# An antibody Fv against a DUF2314 domain-containing protein

An aspartate on one strand of the target, ringed by polar side chains of the starting antibody, was the most distinctive residue of the site. The target was a DUF2314 domain-containing protein from Bacillales, possibly a single domain of it. All structures and binding outcomes below were computed, not measured.

Target sequence: MYKLMNAVVQNKLHPNTFEIPTKSDIAKIKIDTYVKLCFEEVGKQSERMWVLVTFADGENFNGVLHNQPVGLRSVKHGDVVKFKHYNILSAPY

Starting Fv: VH: EVQLQQSGPELEKPGASVKISCKASGYTFTSYFMNWVKQSNGKSLEWIGNISPRSDGTSYNQKFKGRATLTVDKSSSTAYMQLKSLTSEDSAVYYCARRNFKFMEIAYWGQGTTLTVSS VL: DIQMTQSPASLSASVGETVTITCRASKNIDNDLAWYQQKQGKSPQLLVYNINRLVEGVPSRFSGSGSGTQFSLKINSLQPEDFGSYYCQHDDGRRLTFGGGTKLEIK

Here is the predicted structure of the unmutated complex.
């Protein structure tokens, strides 16, 4: 089973080297936005992958994984991913 | 297997409009954005914008906003790029392009459509 | 807006030489950096993604490196088929931004 990194926690631990989106950036996220999440499995390297957003209300999100994982086994291209605003590493504009 | 087949060369006068097509095959058309890229003078590459075939949602490079219009026809798996108010600076090769999911980088390109705008 | 500044704009080299093309981003772009090769009359072809990962079938004489804002494409022992244009590119999941390109010509 995979987990999603809490990007806000990582930013607090590593403020000079781990950047996250601003609240304003998060608020602009809507359907058909790509966001980057970090997928983690016990005993495997984490993978930062792109998810196409299919539902967004500013706090809660659903999307579809648009990468094929290299090493992770519990998630694949096309899987539905549920996530929170604090899981988002990048929300490009 | 993924193929992007673009419409043929266009010759236009200044002030006219043009609509270039890109017919997609070999994948689920509604699952990926279609991007459009301009290549000027055989060198300079510029992103024009993209469109979601699922929602018709578009994003544009500010340089082309208001002049470029991106549309899709889901029933024919075809994307379109329309340019209005053409000038000689619009003479270029135009590409449609799609990301490959393994790399999450543009890896499928149409063959290009040459647009010539001259008096 | 992000800018990608690529250098040199043109480069002459002989078969067997080693060349390096550089690309600078106006801000940190993480590992979202790709390199494309374009031969005359053809569409661009992806060579390298995520800074240093080669697309399958790309010869190992190509290598990418860099981090943050400074990136390089190195071609060891140039072959005749390596001449053409090269572009760095940043894809932030929405917008594509290209470097100005480097034309690599035979000396």
């Amino acid at each position: 089973m995979y987990k999603l990194m809490n990007a806000v926690v990582q930013n607090k631990l590593h403020p000079n080297t781990f950047e996250i989106p601003t609240k304003s950036d998060i608020a602009k996220i809507k359907i058909d936005t790509y966001v980057k999440l970090c997928f983690e499995e016990v005993g495997k390297q984490s993978e930062r992958m792109w998810v196409l957003v299919t539902f967004a209300d500013g706090e809660n999100f659903n999307g579809v994984l648009h990468n094929q994982p290299v090493g992770l086994r519990s998630v694949k291209h096309g899987d539905v991913v549920k996530f929170k605003h604090y899981n988002i590493l990048s929300a490009p504009y | 297997e993924v193929q992007l087949q673009q419409s043929g060369p266009e010759l236009e006068k200044p002030g006219a409009s043009v609509k270039i097509s890109c017919k997609a095959s070999g994948y689920t058309f509604t699952s990926y954005f279609m991007n459009w890229v301009k290549q000027s003078n055989g060198k300079s590459l510029e992103w024009i914008g993209n469109i979601s075939p699922r929602s018709d949602g578009t994003s544009y490079n500010q340089k082309f906003k208001g002049r470029a219009t991106l549309t899709v026809d889901k029933s024919s798996s075809t994307a379109y790029m329309q340019l209005k108010s053409l000038t000689s600076e619009d003479s270029a090769v135009y590409y449609c392009a799609r990301r490959n999911f393994k790399f999450m980088e543009i890896a499928y390109w149409g063959q290009g459509t040459t647009l010539t705008v001259s008096s | 807006d992000i800018q990608m500044t690529q250098s040199p704009a043109s480069l002459s080299a002989s078969v067997g030489e080693t060349v390096t093309i550089t690309c600078r981003a106006s801000k940190n772009i993480d590992n979202d950096l790709a390199w494309y090769q374009q031969k005359q009359g053809k569409s661009p072809q992806l060579l390298v993604y995520n800074i240093n990962r080669l697309v399958e079938g790309v010869p190992s004489r190509f290598s990418g490196s860099g981090s943050g804002t400074q990136f390089s494409l190195k071609i060891n022992s140039l072959q005749p088929e390596d001449f053409g244009s090269y572009y760095c590119q940043h894809d932030d999941g929405r917008r594509l931004t290209f470097g100005g390109g480097t034309k690599l010509e035979i000396k």

Residues are numbered sequentially along each chain, and antibody positions are marked VH or VL. Initially, target D32 formed a salt bridge with VH R54 and hydrogen bonds with VH S52 and S55. VH F33 and M104 lay against target Y34, while VL D30 and D32 paired with target K36. Each mutant was made from, and compared with, the best design so far, called the working design.

## 1. VL D92V

According to the prediction, VL D92V made the Fv far worse at holding the target. The aspartate, in CDR-L3, had rested against target P92, whereas the mutant could not be docked reliably. That contact alone did not explain why valine suited the position so poorly. The starting Fv remained the working design.

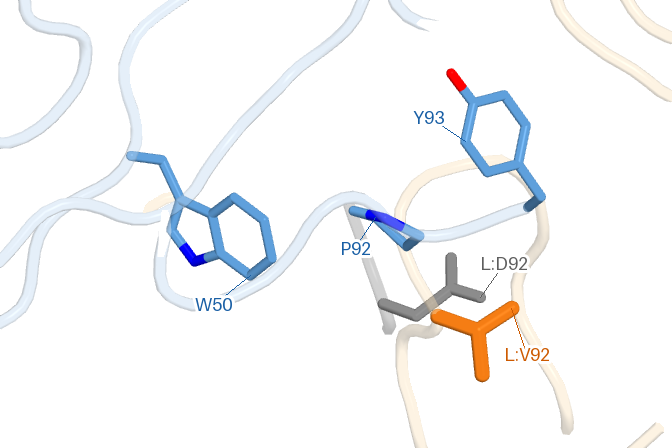
VL D92V is laid onto the earlier pose near target W50, P92 and Y93, with the old side chain gray, the new one orange and target residues blue. In every panel, a dashed line is a polar contact in that particular model; some don't hold up in repeat predictions, and the text doesn't count them.

## 2. VL D32K

For predicted binding, VL D32K was very harmful. This CDR-L1 aspartate had formed a salt bridge with target K36, and the mutant had no dependable pose. Reversing the charge probably turned attraction into repulsion, and the aspartate was kept.

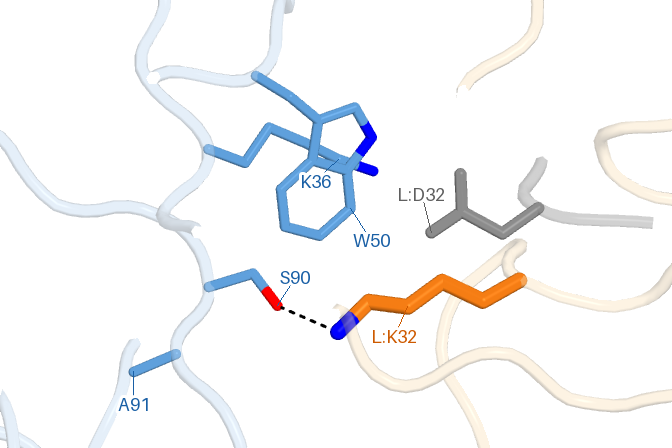
VL D32K is shown with target K36, W50, S90 and A91.

## 3. VH G57R and VL I29V

Relative to the working design, VH G57R with VL I29V gave a far better predicted binder. Where glycine had made no steady contact, the CDR-H2 arginine lay along target K30 and hydrogen-bonded to the backbone of target I31. VL 29 stayed clear of the target with either residue.

Elsewhere, hydrogen bonds appeared from the CDR-H3 backbone to target Q68 and H77, and from VL D32 to target W50. The arginine's reach was a plausible cause, but neither replacement was tested alone. Both were carried forward.

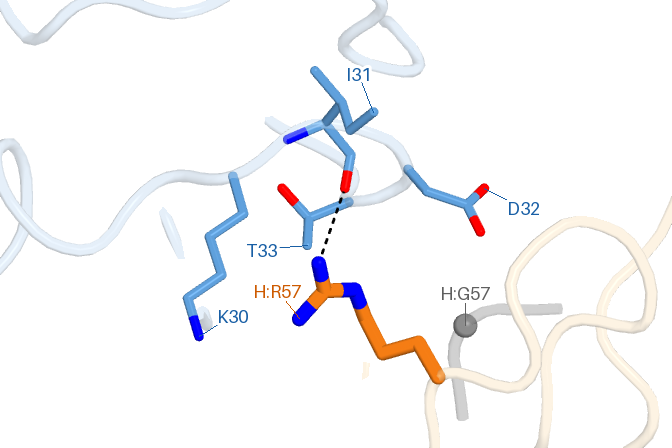
VH G57R is shown with target K30, I31, D32 and T33.

## 4. VH F33K and VL R94G

With VH F33K and VL R94G, predicted binding went down sharply. The CDR-H1 phenylalanine had covered target D32 and Y34, and the CDR-L3 arginine had leaned on target P92. No convincing complex emerged, perhaps because one or both packing surfaces were lost. The pair was discarded.

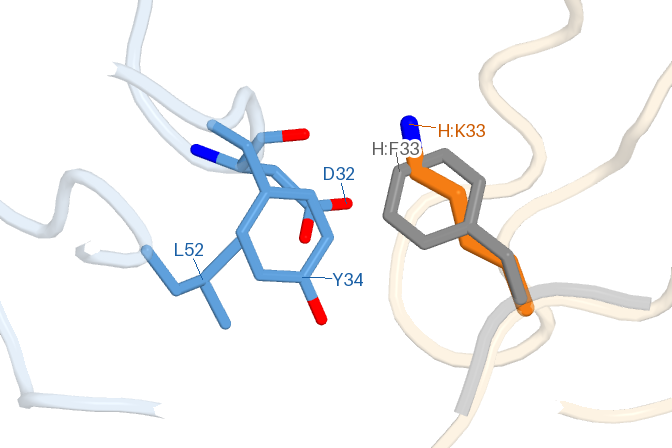
VH F33K is laid onto the earlier pose beside target D32, Y34 and L52.

## 5. VH R54W and VL D92F

When VH R54W and VL D92F were introduced, modelled binding declined steeply. VH R54 had formed a salt bridge with target D32, which tryptophan cannot do, while VL D92 had only grazed target W50 and P92. The mutant's placement was uncertain, and either replacement could have been responsible. Neither was kept.

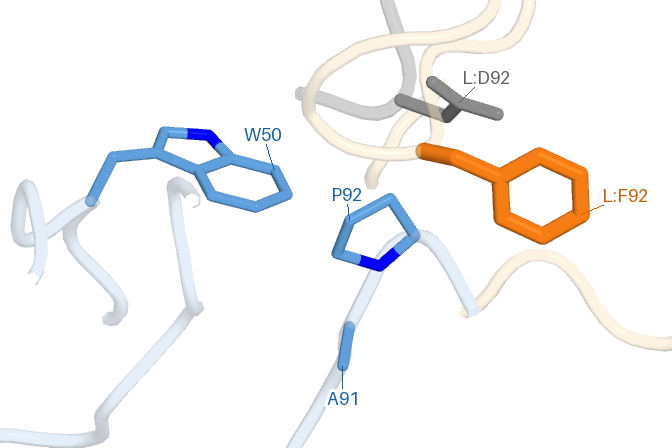
VL D92F is shown with target W50, A91 and P92.

## 6. VH F103I

According to the prediction, VH F103I left the Fv worse at holding the target. The CDR-H3 phenylalanine had brushed target H66 and N67, and isoleucine brushed only N67. Such marginal contacts explained little of the decline. The working design was unchanged.

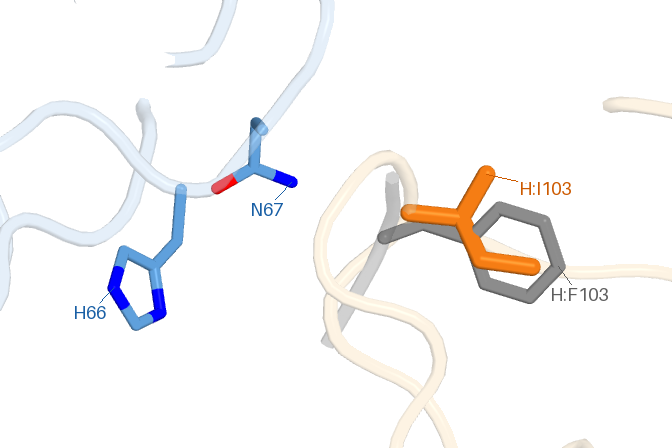
VH F103I is shown with target H66 and N67.

## 7. VH N100F and VL G93V

For computed binding, VH N100F with VL G93V was severely harmful. VH N100, in CDR-H3, had made a backbone hydrogen bond to target H66, and VL G93, in CDR-L3, had sat at the edge of target Y34, W50 and P92. The mutant found no reliable pose, possibly through crowding at either position, and was set aside.

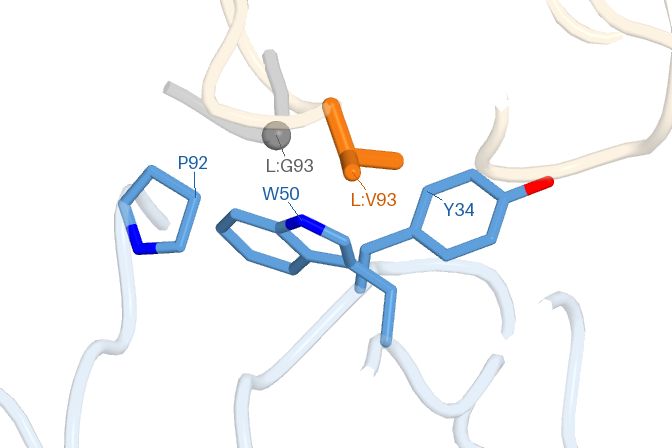
VL G93V is laid onto the earlier pose beside target Y34, W50 and P92.

## 8. VH R57Y and VL R94V

Relative to the working design, VH R57Y with VL R94V produced a much poorer predicted binder. The arginines had contacted target K30 and I31, and target P92, respectively. The mutant could not be placed with confidence, perhaps because a rigid ring and a short, branched side chain lacked their flexible reach. Both arginines stayed.

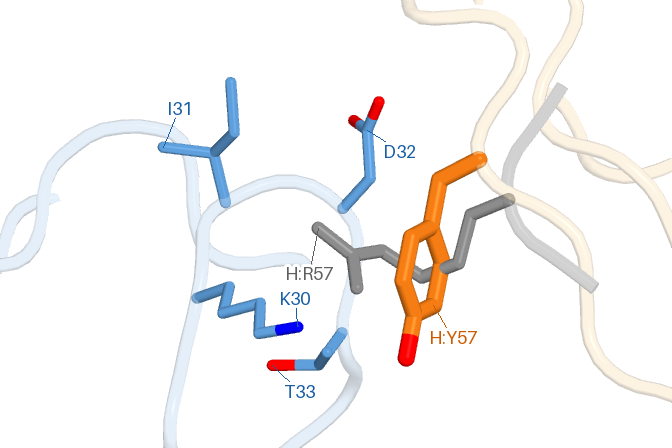
VH R57Y is shown with target K30, I31, D32 and T33.

## 9. VH F101E

With VH F101E, predicted binding went up. The CDR-H3 phenylalanine had packed against target H77 and hydrogen-bonded to it through its backbone, whereas glutamate only skimmed target H66 and H77. VL N31 gained a hydrogen bond to the backbone of target R48. The local contacts did not explain the improvement, but the ring appeared dispensable. The replacement was carried forward.

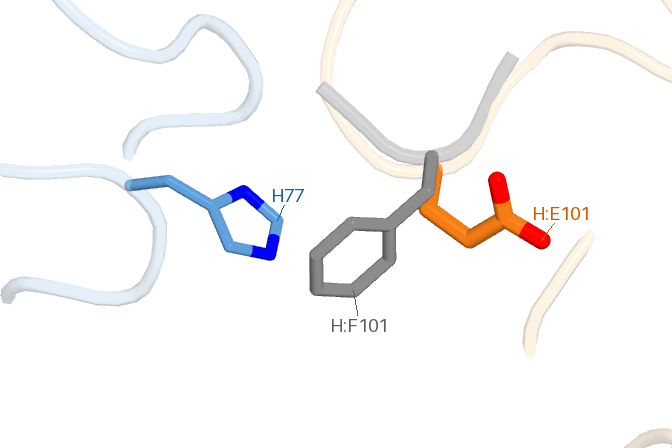
VH F101E is shown with target H77.

## 10. VH Y32F

When VH Y32F was introduced, modelled binding held steady. This CDR-H1 tyrosine had hydrogen-bonded to target H77 in the starting Fv, but no longer made steady contact, and neither did phenylalanine. Its hydroxyl therefore seemed unimportant by this stage. The tyrosine was retained.

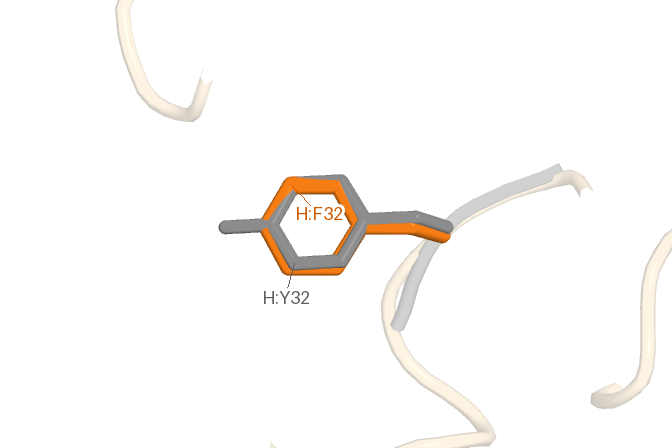
VH Y32F is shown with no target residue close enough to be drawn.

## 11. VH N100G and VH F103I

According to the prediction, VH N100G with VH F103I made the Fv better at holding the target. Both positions kept their backbone hydrogen bonds to target H66, while VH R57 lost its bond to target I31, so the contacts did not account for the gain.

F103I alone had been unfavorable, although before F101E was adopted. Glycine may have helped the loop settle, but it was never tested separately. Both replacements entered the working design.

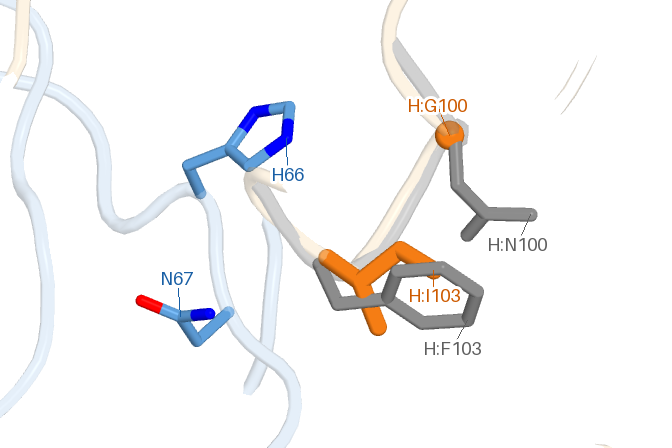
VH N100G and F103I are shown with target H66 and N67.

## 12. VH R57Q and VH K102S

For predicted binding, VH R57Q with VH K102S was inconsequential. The arginine had hydrogen-bonded to target T33 and the backbone of target D32, but lay near the like charge of target K30. Glutamine gave up those bonds and instead hydrogen-bonded to K30, possibly an even trade. In CDR-H3, serine preserved the backbone pairing with target Q68 but packed only against target H77. Neither was adopted.

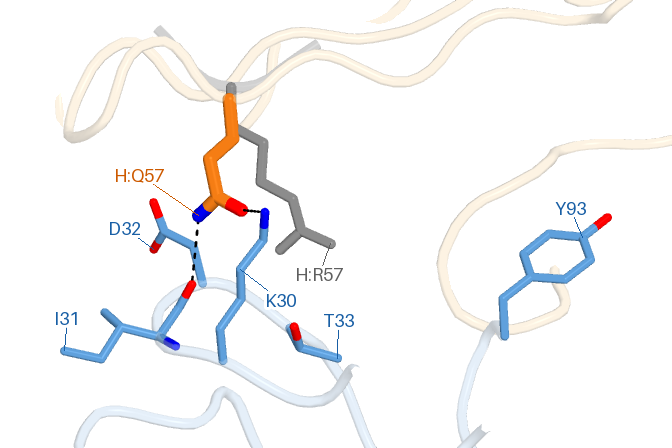
VH R57Q is shown with target K30, I31, D32, T33 and Y93.

## 13. VH F33W and VH S52T

Relative to the working design, VH F33W with VH S52T gave a roughly equivalent predicted binder. Tryptophan kept the packing against target Y34, extended to target T33 and hydrogen-bonded to the backbone of target D32. Threonine lost the serine's hydrogen bond to that aspartate, and VH R57 shifted its bonding to target I31. Gains and losses may have cancelled, and the working design stood.

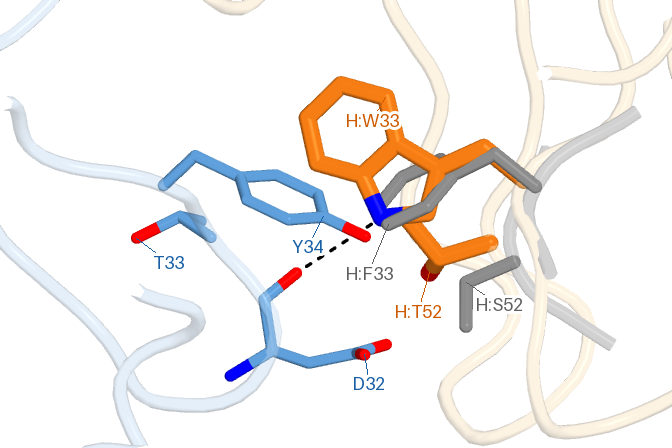
VH F33W and S52T are shown with target D32, T33 and Y34.

## 14. VH F33I and VL G93D

With VH F33I and VL G93D, computed binding went down markedly, and no trustworthy pose remained. Isoleucine removed the ring that had lain against target D32 and Y34, while aspartate added bulk and charge where glycine had skirted target Y34, W50 and P92. Either could have been responsible, and both were dropped.

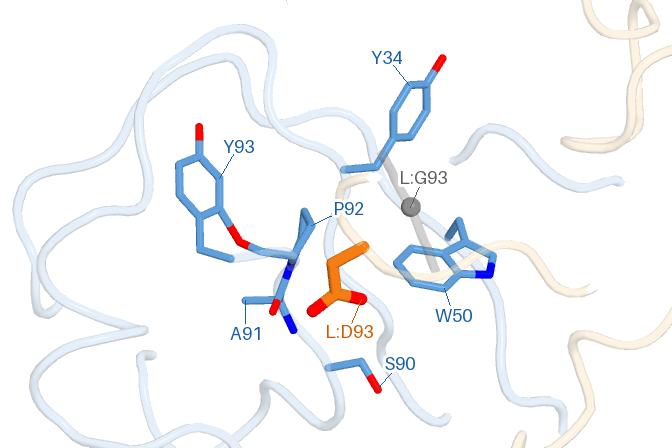
VL G93D is laid onto the earlier pose beside target Y34, W50, S90, A91, P92 and Y93.

## 15. VH D56G and VH K102Y

When VH D56G and VH K102Y were introduced, predicted binding held about steady. VH 56, in CDR-H2, made no lasting contact before or after. Tyrosine reproduced the lysine's backbone pairing with target Q68 and its packing against target Q68 and H77, suggesting that the main chain mattered most here. VL N31 lost its bond to target R48. The pair was not adopted.

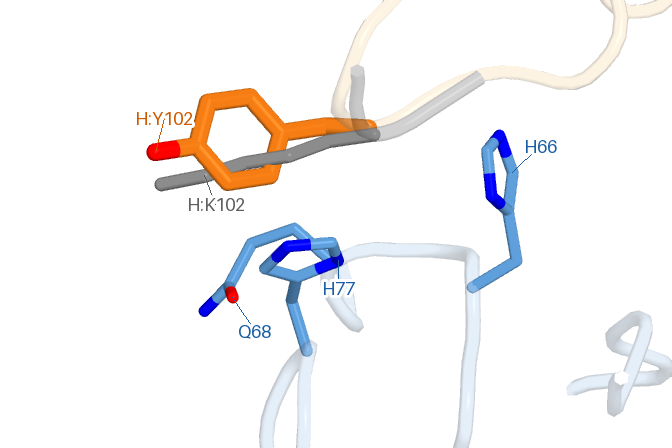
VH K102Y is shown with target H66, Q68 and H77.

## 16. VL D30W and VL G93V

According to the prediction, VL D30W with VL G93V made the Fv far worse at holding the target. In CDR-L1, tryptophan packed against target F18 and R48 but forfeited the aspartate's salt bridges to target K36 and R48. Valine pressed on target Y34 and W50, which glycine had scarcely met, and VL D32 lost its packing against W50. Lost charge pairing, crowding or both may have outweighed the new contacts, and the mutant was discarded.

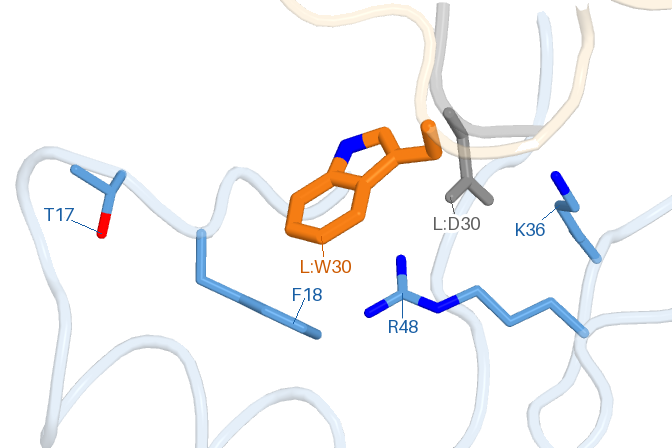
VL D30W is shown with target T17, F18, K36 and R48.

## 17. VH R57F and VH G100H

For modelled binding, VH R57F with VH G100H was strongly harmful, leaving the pose unresolved. The phenylalanine side chain could not supply the arginine's hydrogen bonds to target D32 and T33. Histidine added bulk where the glycine backbone had bonded to target H66. These possible causes could not be separated, and neither replacement was kept.

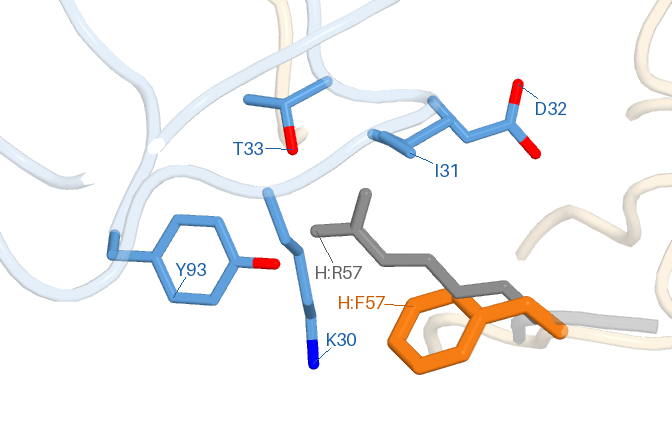
VH R57F is laid onto the earlier pose beside target K30, I31, D32, T33 and Y93.

## 18. VL G93S

Relative to the working design, VL G93S gave a far poorer predicted binder. Serine packed against target Y34 and W50, where glycine had made only glancing contact. VH R57 lost its bond to target T33 and VL D30 its packing against target R48, although other contacts appeared. This single replacement suggested that even a small side chain crowded the site, or that the loop needed glycine's backbone freedom. The glycine was retained.

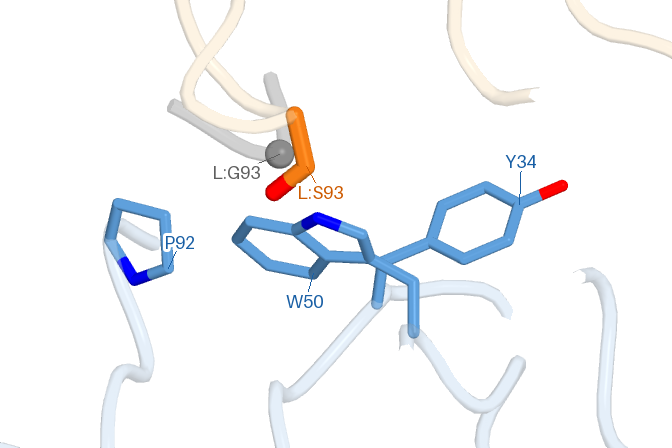
VL G93S is shown with target Y34, W50 and P92.

## The final design

The best design was mutant 11, carrying VH G57R, N100G, F101E and F103I with VL I29V. It had a confidently modelled interface and was predicted to bind far better than the starting Fv.

Final Fv: VH: EVQLQQSGPELEKPGASVKISCKASGYTFTSYFMNWVKQSNGKSLEWIGNISPRSDRTSYNQKFKGRATLTVDKSSSTAYMQLKSLTSEDSAVYYCARRGEKIMEIAYWGQGTTLTVSS VL: DIQMTQSPASLSASVGETVTITCRASKNVDNDLAWYQQKQGKSPQLLVYNINRLVEGVPSRFSGSGSGTQFSLKINSLQPEDFGSYYCQHDDGRRLTFGGGTKLEIK

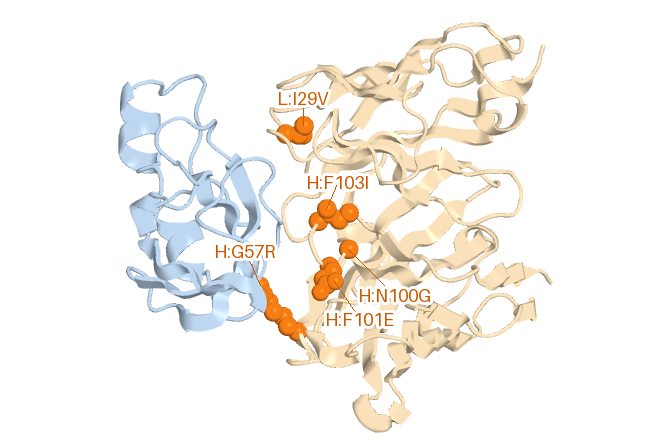
The whole final complex is shown with the target pale blue, the Fv pale orange and side chains differing from the start as orange spheres.

## What the target wants from a binder

The predictions favored acidic residues facing target K36 and R48, supplied by VL D32 and, on less direct evidence, VL D30. Around target D32, the preferred design kept VH R54 and the hydroxyls of VH S52 and S55. Paired replacements pointed to a long polar side chain at VH 57, arginine or glutamine, and an aromatic ring at VH 33 against target Y34. VH M104 covered target Y34 and W50 but was never varied.

CDR-H3 gripped target H66 and Q68 largely through its backbone. The predictions preferred glutamate to phenylalanine at VH 101, favored VH G100 and I103 together, and tolerated varied side chains at VH 102. In CDR-L3 they favored keeping VL D92, G93 and R94, near target W50, P92 and Y93.

The replacements most clearly disfavored were lysine at VL 32, valine at VL 92 and even a side chain as small as serine at VL 93. Aromatic residues at VH 57 or VH 100 also appeared best avoided, although they were tested only in combination.